Our target is a VRR-NUC domain-containing protein from Armatimonas sp.: MPGKRRDGQLCLRGMASIRPRKPRAEVEAQEQRAFFVWLRLHARQFPELRWVHAIPNGLWLGPKRGADAVELGLTAGVWDVFVPVPSSGCHGLYIELKAGRNRLTNEQVAFRTALEPLGFRFVVCRSWIEAVETVCKYLGLEKLGGQ

We start from this 68-residue minibinder: MIYFTDEEIEEIFESVWEDFAATHGGDGMSYDEAAEQFRKLMKRLENDDGEALNDLMTLFEKFLKKNQ

Modelled complex:
């Protein structure tokens, strides 16, 4: 690979030996992990970052635990990361980390369609770096990316 | 784009280089040897290596635990 990931593509150099790619869910989890590490490293300097949190809709819990989670309020279509800080003229920011060319589910689109007019911002990010840039721009933390 | 300063990276590595060495080099790896392996890790990260990203985040999580 010439230094870049390629989701869903067969490597031409390896046609005699097709190698499996990481599942997109594992890539998304890696990016979200990195994003939260970055947030925690900078939360002392910028206390607003400590309130950024994950909503664990993407965790497969099995049928029994999944039903319990729904009874406790887990809601399909809610995006995975929420910034509960009013800024940039919005009441809060939702971020969804998507690997490669993964698309929002219909439920995620419906969630955005319902709440965006109510004053929430929604941004799809393809990497932890994009998520950091998005949060910094949203909160006005210009110097974090440039130091 | 730089999302960590050189000072931040140096501080983190100084705090946890022995944990890094144990994972990447086994018994007796010197600080200088660990630093060289760490520089290689950082170069791999520049090339979008997801395994390198995981390794770096594990190291940063150890730093966070030590400085709680």
């Amino acid at each position: 690979m010439p230094g870049k990931r390629r989701d869903g593509q067969l490597c031409l150099r390896g046609m005699a030996s097709i190698r499996p790619r990481k599942p997109r869910a594992e890539v998304e989890a890696q990016e979200q992990r990195a994003f939260f590490v970055w947030l925690r490293l900078h939360a002392r300097q910028f206390p607003e970052l400590r309130w950024v949190h994950a909503i664990p809709n993407g965790l497969w819990l099995g049928p029994k635990r999944g039903a319990d989670a729904v009874e406790l309020g887990l809601t399909a279509g809610v995006w995975d990361v929420f910034v509960p800080v009013p800024s940039s003229g919005c009441h809060g920011l939702y971020i969804e980390l998507k690997a490669g060319r993964n698309r929002l589910t219909n439920e995620q689109v419906a969630f955005r369609t319902a709440l965006e007019p109510l004053g929430f911002r929604f941004v799809v990010c393809r990497s932890w770096i994009e998520a950091v840039e998005t949060v910094c721009k949203y909160l006005g933390l210009e110097k974090l990316g440039g130091q | 784009m730089i999302y960590f300063t050189d000072e931040e990276i140096e501080e983190i590595f100084e705090s946890v280089w022995e944990d890094f060495a144990a994972t990447h080099g086994g018994d007796g790896m010197s600080y200088d040897e660990a630093a060289e392996q760490f520089r290689k890790l950082m170069k791999r990260l520049e090339n979008d290596d997801g395994e390198a990203l995981n390794d770096l985040m594990t190291l940063f999580e150890k730093f966070l635990k030590k400085n709680q």

All the structures and binding outcomes here are computed, not measured.

The site centres on a hydrophobic patch of the target: Ala34, Val37, Trp38 and Leu41 on one helix, with Trp128, Ile129 and Val132 alongside. The binder's opening loop sets Tyr3 and Phe4 against it, while its third helix contributes Leu53, Met57, Phe60, Phe63 and Leu64. Around the edge, target Arg33, His42 and Glu133 offer polar contacts.

We begin with Asp48Gly and Asn54Asp, which together increase the binder's predicted affinity. Asn54 hydrogen-bonded to target Arg33; the negatively charged Asp54 instead forms a salt bridge with target Lys22 and a hydrogen bond with Gln30. Gly48 only grazes target Ile129. The binder also shifts, bringing its Leu45 onto target Trp128, so neither change gets sole credit. We carry both forward.

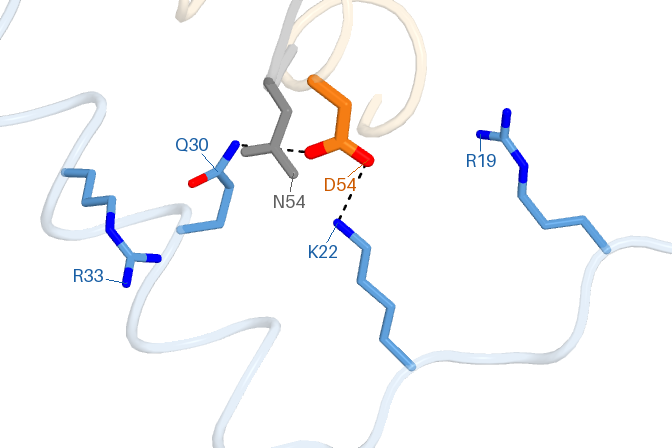
Asn54Asp, with the old side chain gray, the new one orange, and target Arg19, Lys22, Gln30 and Arg33 blue. Here and below, any dashes link polar atoms that lie close in one sampled model; the text counts only contacts that most of the models share.

Next, Ile12Phe yields a binder expected to grip far less firmly than the best design so far. Ile12, on the first helix, has no steady target contact at this stage, and the variant cannot be placed reliably, so contacts don't explain the loss.

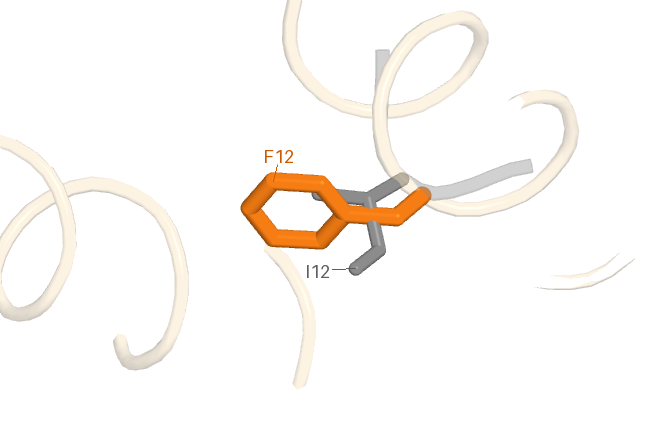
Ile12Phe laid onto the earlier pose, with no target residue close enough to draw.

Following Ile12Phe, Trp17Lys and Ala35Leu together, the binder is predicted to bind far more tightly. The pose shifts, and Phe12 now rests against target Val37 and Leu41, suitably nonpolar partners. Binder positions 17 and 35 make no steady target contact before or after. Since Phe12 alone fared badly, one or both companions may adjust the helices to accommodate its ring. We keep all three.

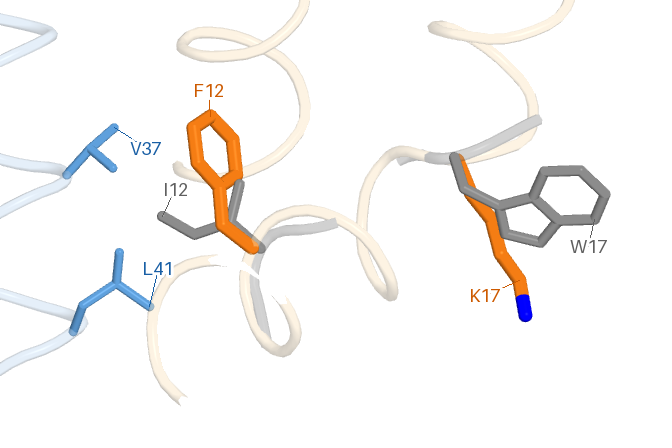
Ile12Phe and Trp17Lys with target Val37 and Leu41, the old binder laid onto the new pose.

If we give this binder Met1Tyr and Tyr3Leu, we expect it to bind much worse. No dependable pose emerges. Tyr3 lay against target Trp128, Ile129 and Val132 and hydrogen-bonded to Glu133. Leucine lacks both ring and hydroxyl, a plausible cost, though Met1Tyr may contribute.

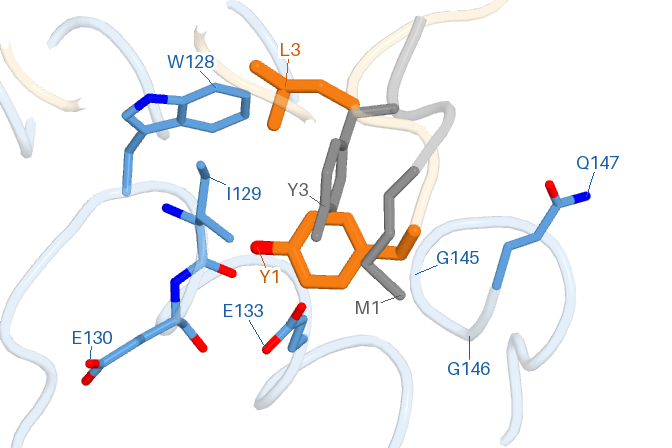
Met1Tyr and Tyr3Leu on the earlier pose, near target Trp128, Ile129, Glu133 and Gly146.

Ile2Gln with Phe63Val seems to hurt modelled binding badly, leaving the binder's placement uncertain. Ile2 only brushed target Leu144, whereas Phe63 covered target Val37, Arg40 and Leu41. Valine may be too short to span that surface.

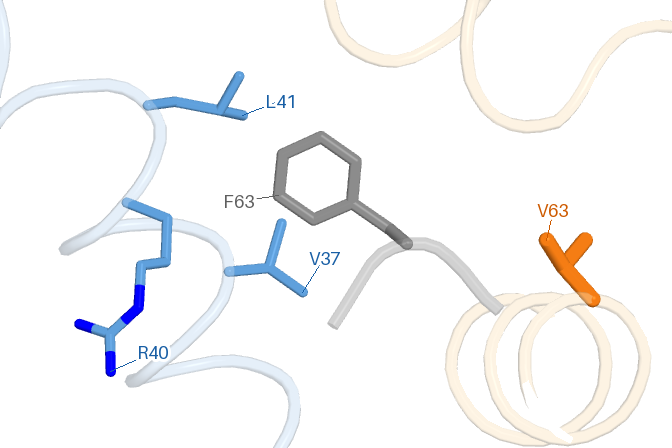
Phe63Val on the earlier pose, with target Val37, Arg40 and Leu41.

The combination of Met1Pro, Phe12Met and Phe60Tyr greatly hinders predicted binding. Phe12 and Phe60 both leaned on target Val37. One loses its ring, and the other gains a hydroxyl that may be costly to bury, but without a reliable pose this remains inference.

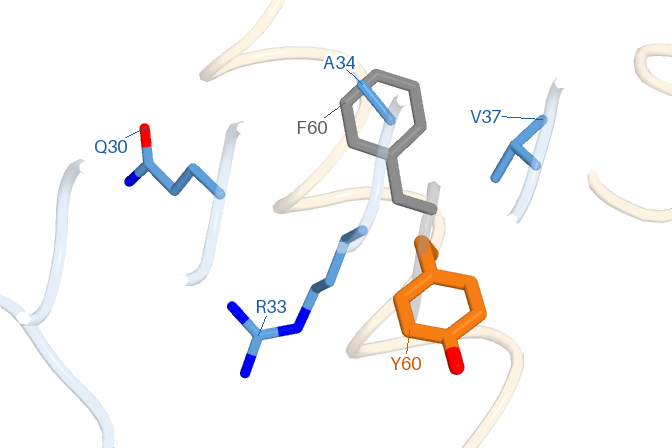
Phe60Tyr on the earlier pose, with target Gln30, Arg33, Ala34 and Val37.

Met1Arg and Leu64Gly sharply decrease computed affinity, and no clear pose remains. Met1 touched target Gly146, while Leu64 sat against target Arg33, Phe36 and Val37. Glycine removes that side chain and may also loosen the third helix.

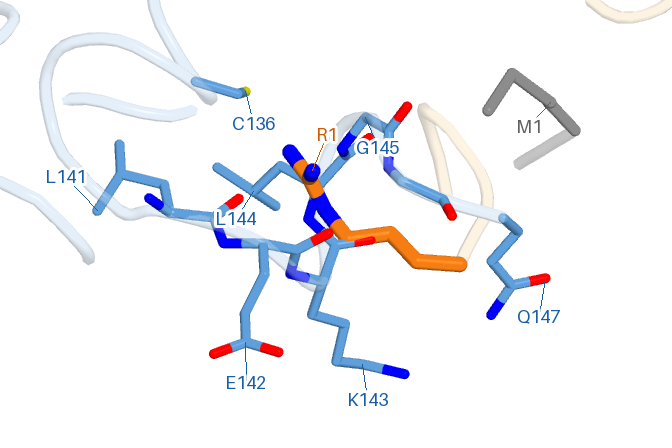
Met1Arg on the earlier pose, with target Cys136 and Leu141 through Gln147.

Glu8Asp with Leu64Ile yields a binder predicted to grip less firmly. The shorter Asp8 keeps the hydrogen bond to target His42 but loses the packing against it. Ile64 still meets target Arg33 and Val37 but misses Phe36. Reach and shape appear to matter even when the chemistry is conserved.

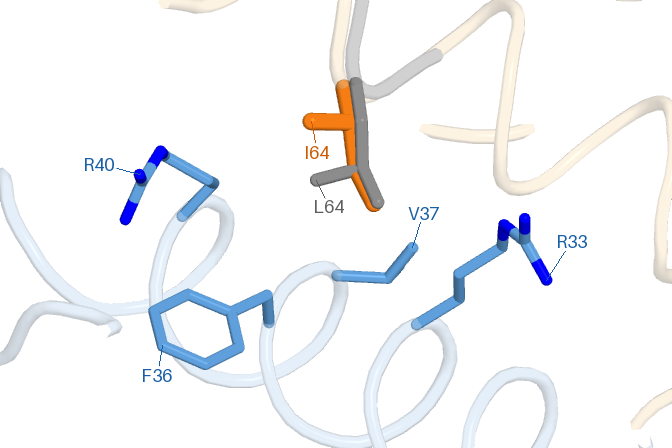
Leu64Ile with target Arg33, Phe36, Val37 and Arg40.

Following Lys66Glu, the binder is expected to bind more tightly. Neither side chain, near the end of the third helix, steadily contacts the target. A negative charge might suit this arginine-rich site from a distance, but no direct contact explains the gain. This becomes the best design so far.

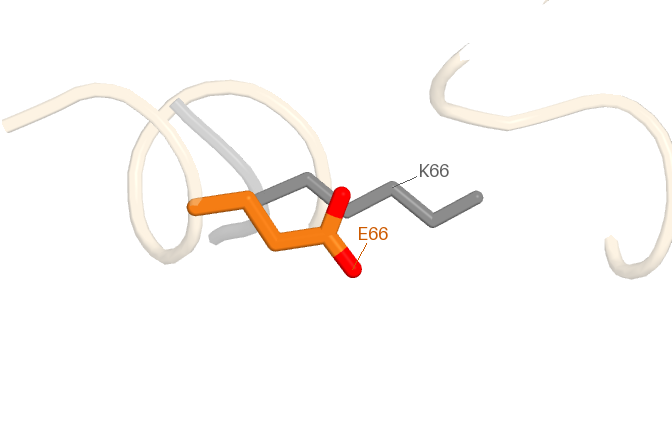
Lys66Glu, with no target residue close enough to draw.

Given Phe4Arg and Glu46Tyr, the binder is predicted to bind far worse and finds no convincing pose. Phe4 nestled among target Trp38, Leu41 and Trp128, probably poor surroundings for a charged arginine. Glu46, on the second helix, only skimmed the target, and its replacement's share is unknown.

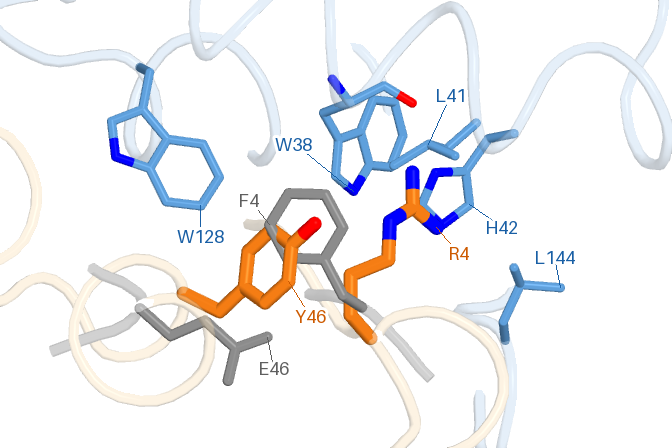
Phe4Arg and Glu46Tyr on the earlier pose, with target Trp38, Leu41, His42 and Trp128.

Glu46Trp with Asn67Glu seems to hurt computed binding greatly. Trp46 gains packing against target Trp128, but backbone hydrogen bonds disappear between binder position 67 and target Arg40, and between binder Tyr3 and target His42. The added aromatic contact apparently doesn't compensate.

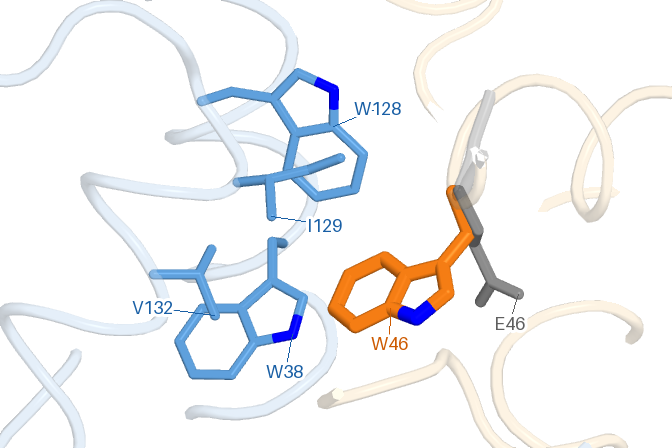
Glu46Trp with target Trp38, Trp128, Ile129 and Val132.

Together, Glu8Asp, Glu46Leu and Asn67Ser strongly hinder predicted binding. The binder shifts, and none of the new residues holds a steady contact. Hydrogen bonds to target His42 and Arg40 are lost. Asp8 reached His42 in an earlier trial, so its shortness alone is an unlikely explanation.

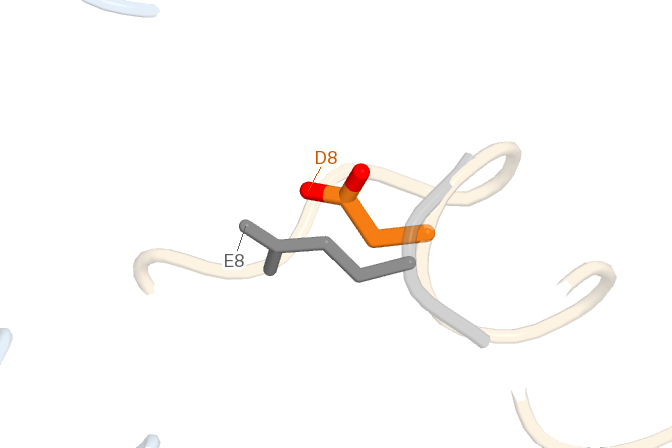
Glu8Asp, the old binder laid onto the new pose, with no target residue close enough to draw.

Tyr3Glu, Asp54Ala and Thr58Ser decrease modelled affinity steeply, with no trustworthy pose. Glu3 would put a negative charge beside target Glu133 and its hydrophobic neighbours, and alanine cannot supply Asp54's hydrogen bond to target Gln30. Either could matter; Thr58 had no steady contact to lose.

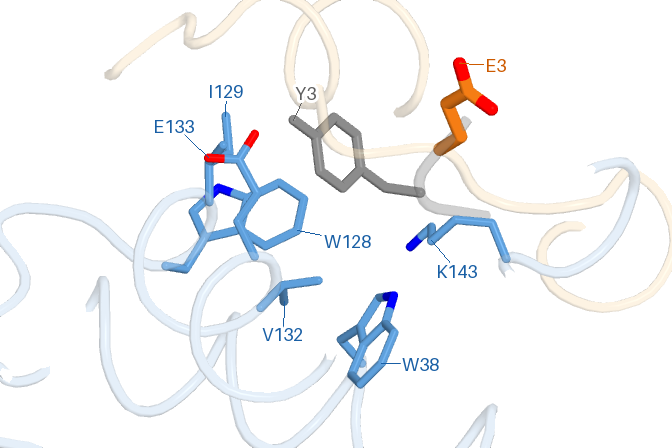
Tyr3Glu on the earlier pose, with target Trp38, Trp128, Ile129, Val132 and Glu133.

Met1Gln, Glu46Ser and Thr58Val yield a binder expected to grip far less firmly, and its position is unresolved. The original residues touched the target lightly at most, so their contacts offer little explanation.

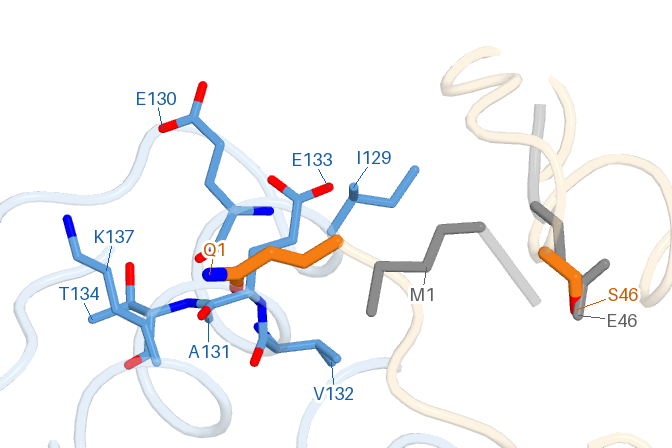
Met1Gln and Glu46Ser on the earlier pose, with target Ile129 through Thr134 and Lys137.

Following Phe63Trp, the binder is predicted to bind more tightly. Trp63 meets the same target residues, Val37, Arg40 and Leu41, and its larger ring system may cover them more fully. Elsewhere, binder Tyr3 and Phe4 gain packing against target Glu133 and His42 respectively, while Tyr3 loses its backbone bond to His42 and binder Glu11 leaves target Leu41. We keep this change.

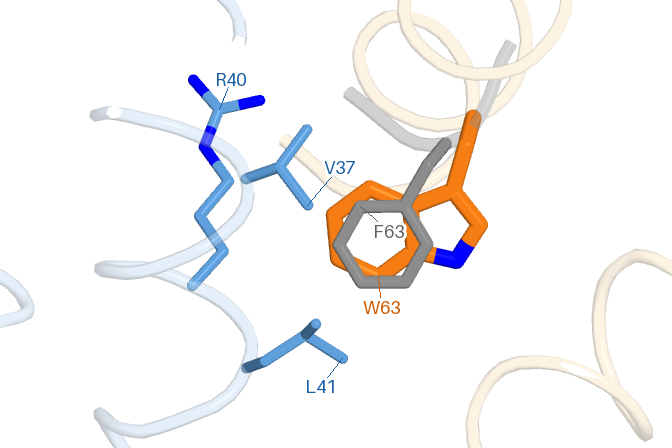
Phe63Trp with target Val37, Arg40 and Leu41.

If the binder is given Asp54Trp, we expect much worse binding. In the best design so far, Asp54 forms salt bridges with target Arg19 and Lys22. A bulky, neutral tryptophan can make neither, which may be why no reliable pose appears.

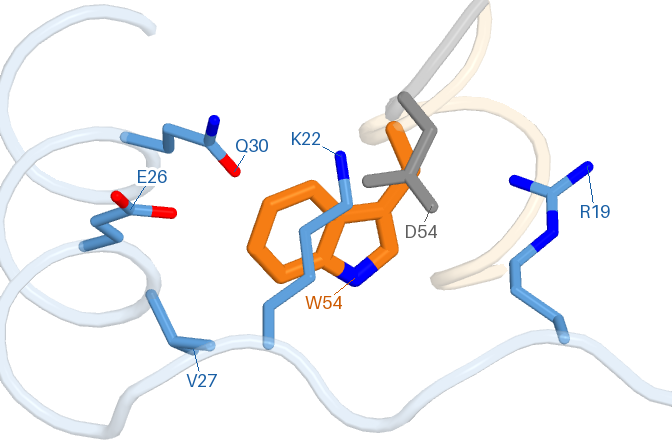
Asp54Trp with target Arg19, Lys22, Glu26, Val27 and Gln30.

Leu45Tyr with Asp55Glu seems to hurt predicted binding severely, leaving the pose in doubt. Leu45 fitted against target Trp128, where tyrosine may be too large. Asp55 only grazed target Arg13 and Arg19, but we cannot separate the two effects.

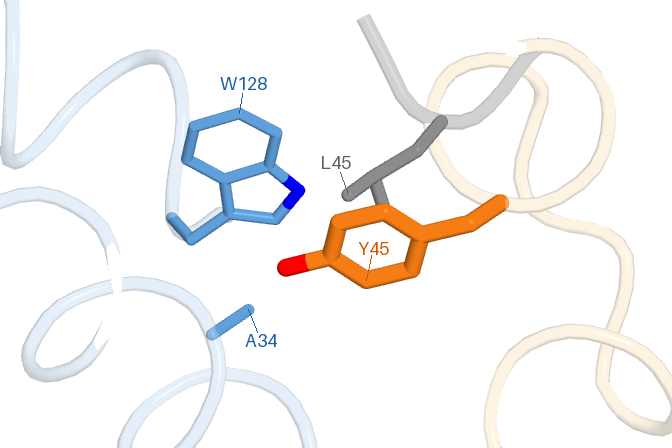
Leu45Tyr with target Ala34 and Trp128.

For this binder, Phe60Ile greatly hinders computed binding, and the complex has no clear arrangement. Phe60 lay over target Ala34 and Val37. Isoleucine is hydrophobic too, but shorter and branched. Taken with the trial that included Phe60Tyr, this suggests a close fit for a plain phenyl ring.

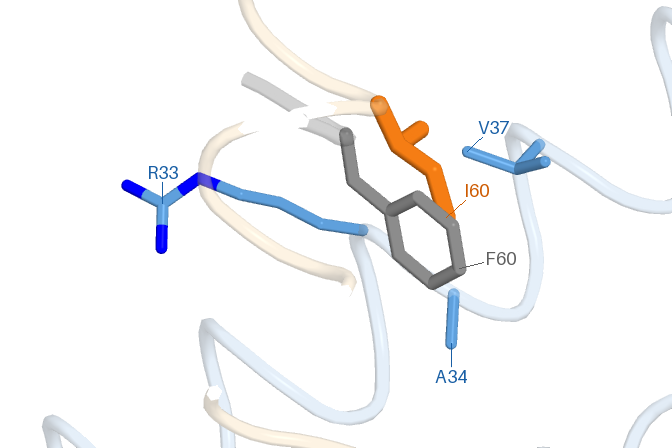
Phe60Ile on the earlier pose, with target Arg33, Ala34 and Val37.

Ile2Ala and Glu46Trp decrease predicted affinity by a wide margin. Ala2 gains a backbone hydrogen bond with target Gly145, and Trp46 settles against target Trp38 and Trp128, but binder Tyr3 loses its contact with Trp128. The new tryptophan may be competing with the opening loop for that surface.

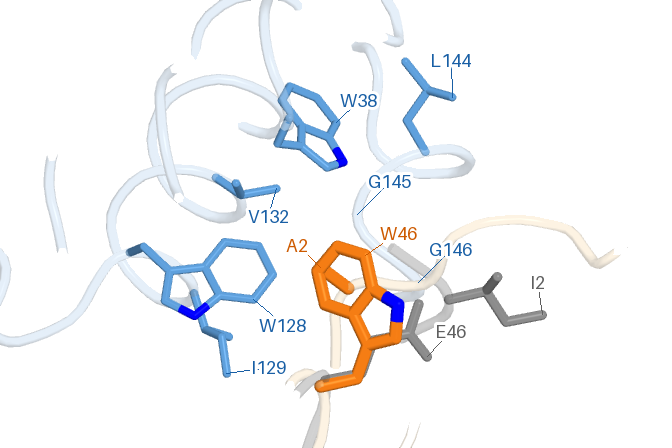
Ile2Ala and Glu46Trp with target Trp38, Trp128, Leu144 and Gly145, the old binder laid onto the new pose.

The best design overall carries Ile12Phe, Trp17Lys, Ala35Leu, Asp48Gly, Asn54Asp, Phe63Trp and Lys66Glu, and is predicted to bind far better than the start: MIYFTDEEIEEFFESVKEDFAATHGGDGMSYDEALEQFRKLMKRLENGDGEALDDLMTLFEKWLKENQ

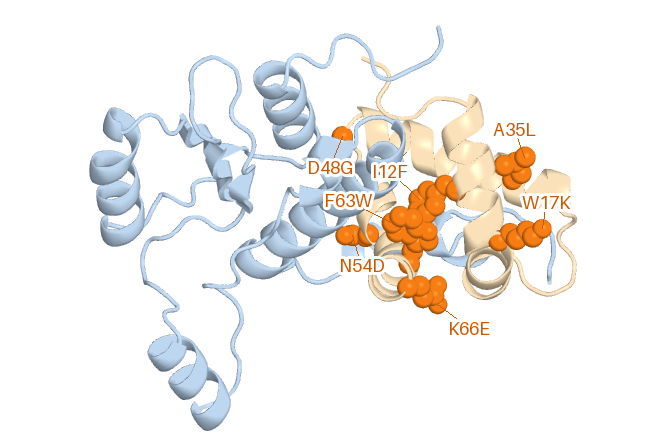
The final complex, target pale blue and binder pale orange, with side chains that differ from the start as orange spheres.

So what does this target want? The predictions favor aromatic Tyr3 and Phe4 in the binder's opening loop, against target Trp38 and Trp128, with Leu45 supporting them. Along the target helix bearing Val37 and Leu41, they favor large hydrophobic binder residues: Phe60, Trp63, Leu64 and Phe12, the last only when accompanied by Lys17 and Leu35. At the rim they favor acids, with binder Asp54 facing target Arg19 and Lys22, and binder Glu8, Glu11 and Glu61 meeting target His42, Arg44 and Arg33 respectively. Binder Glu66 is favored even without a steady contact.

The predictions argue against shrinking the hydrophobic anchors, putting charge at binder positions 3 or 4, giving up the acid at 54, or adding bulky rings at 45 or 46. Most of those warnings rest on combined changes; the clearest, from single changes, are to keep Asp54 and Phe60.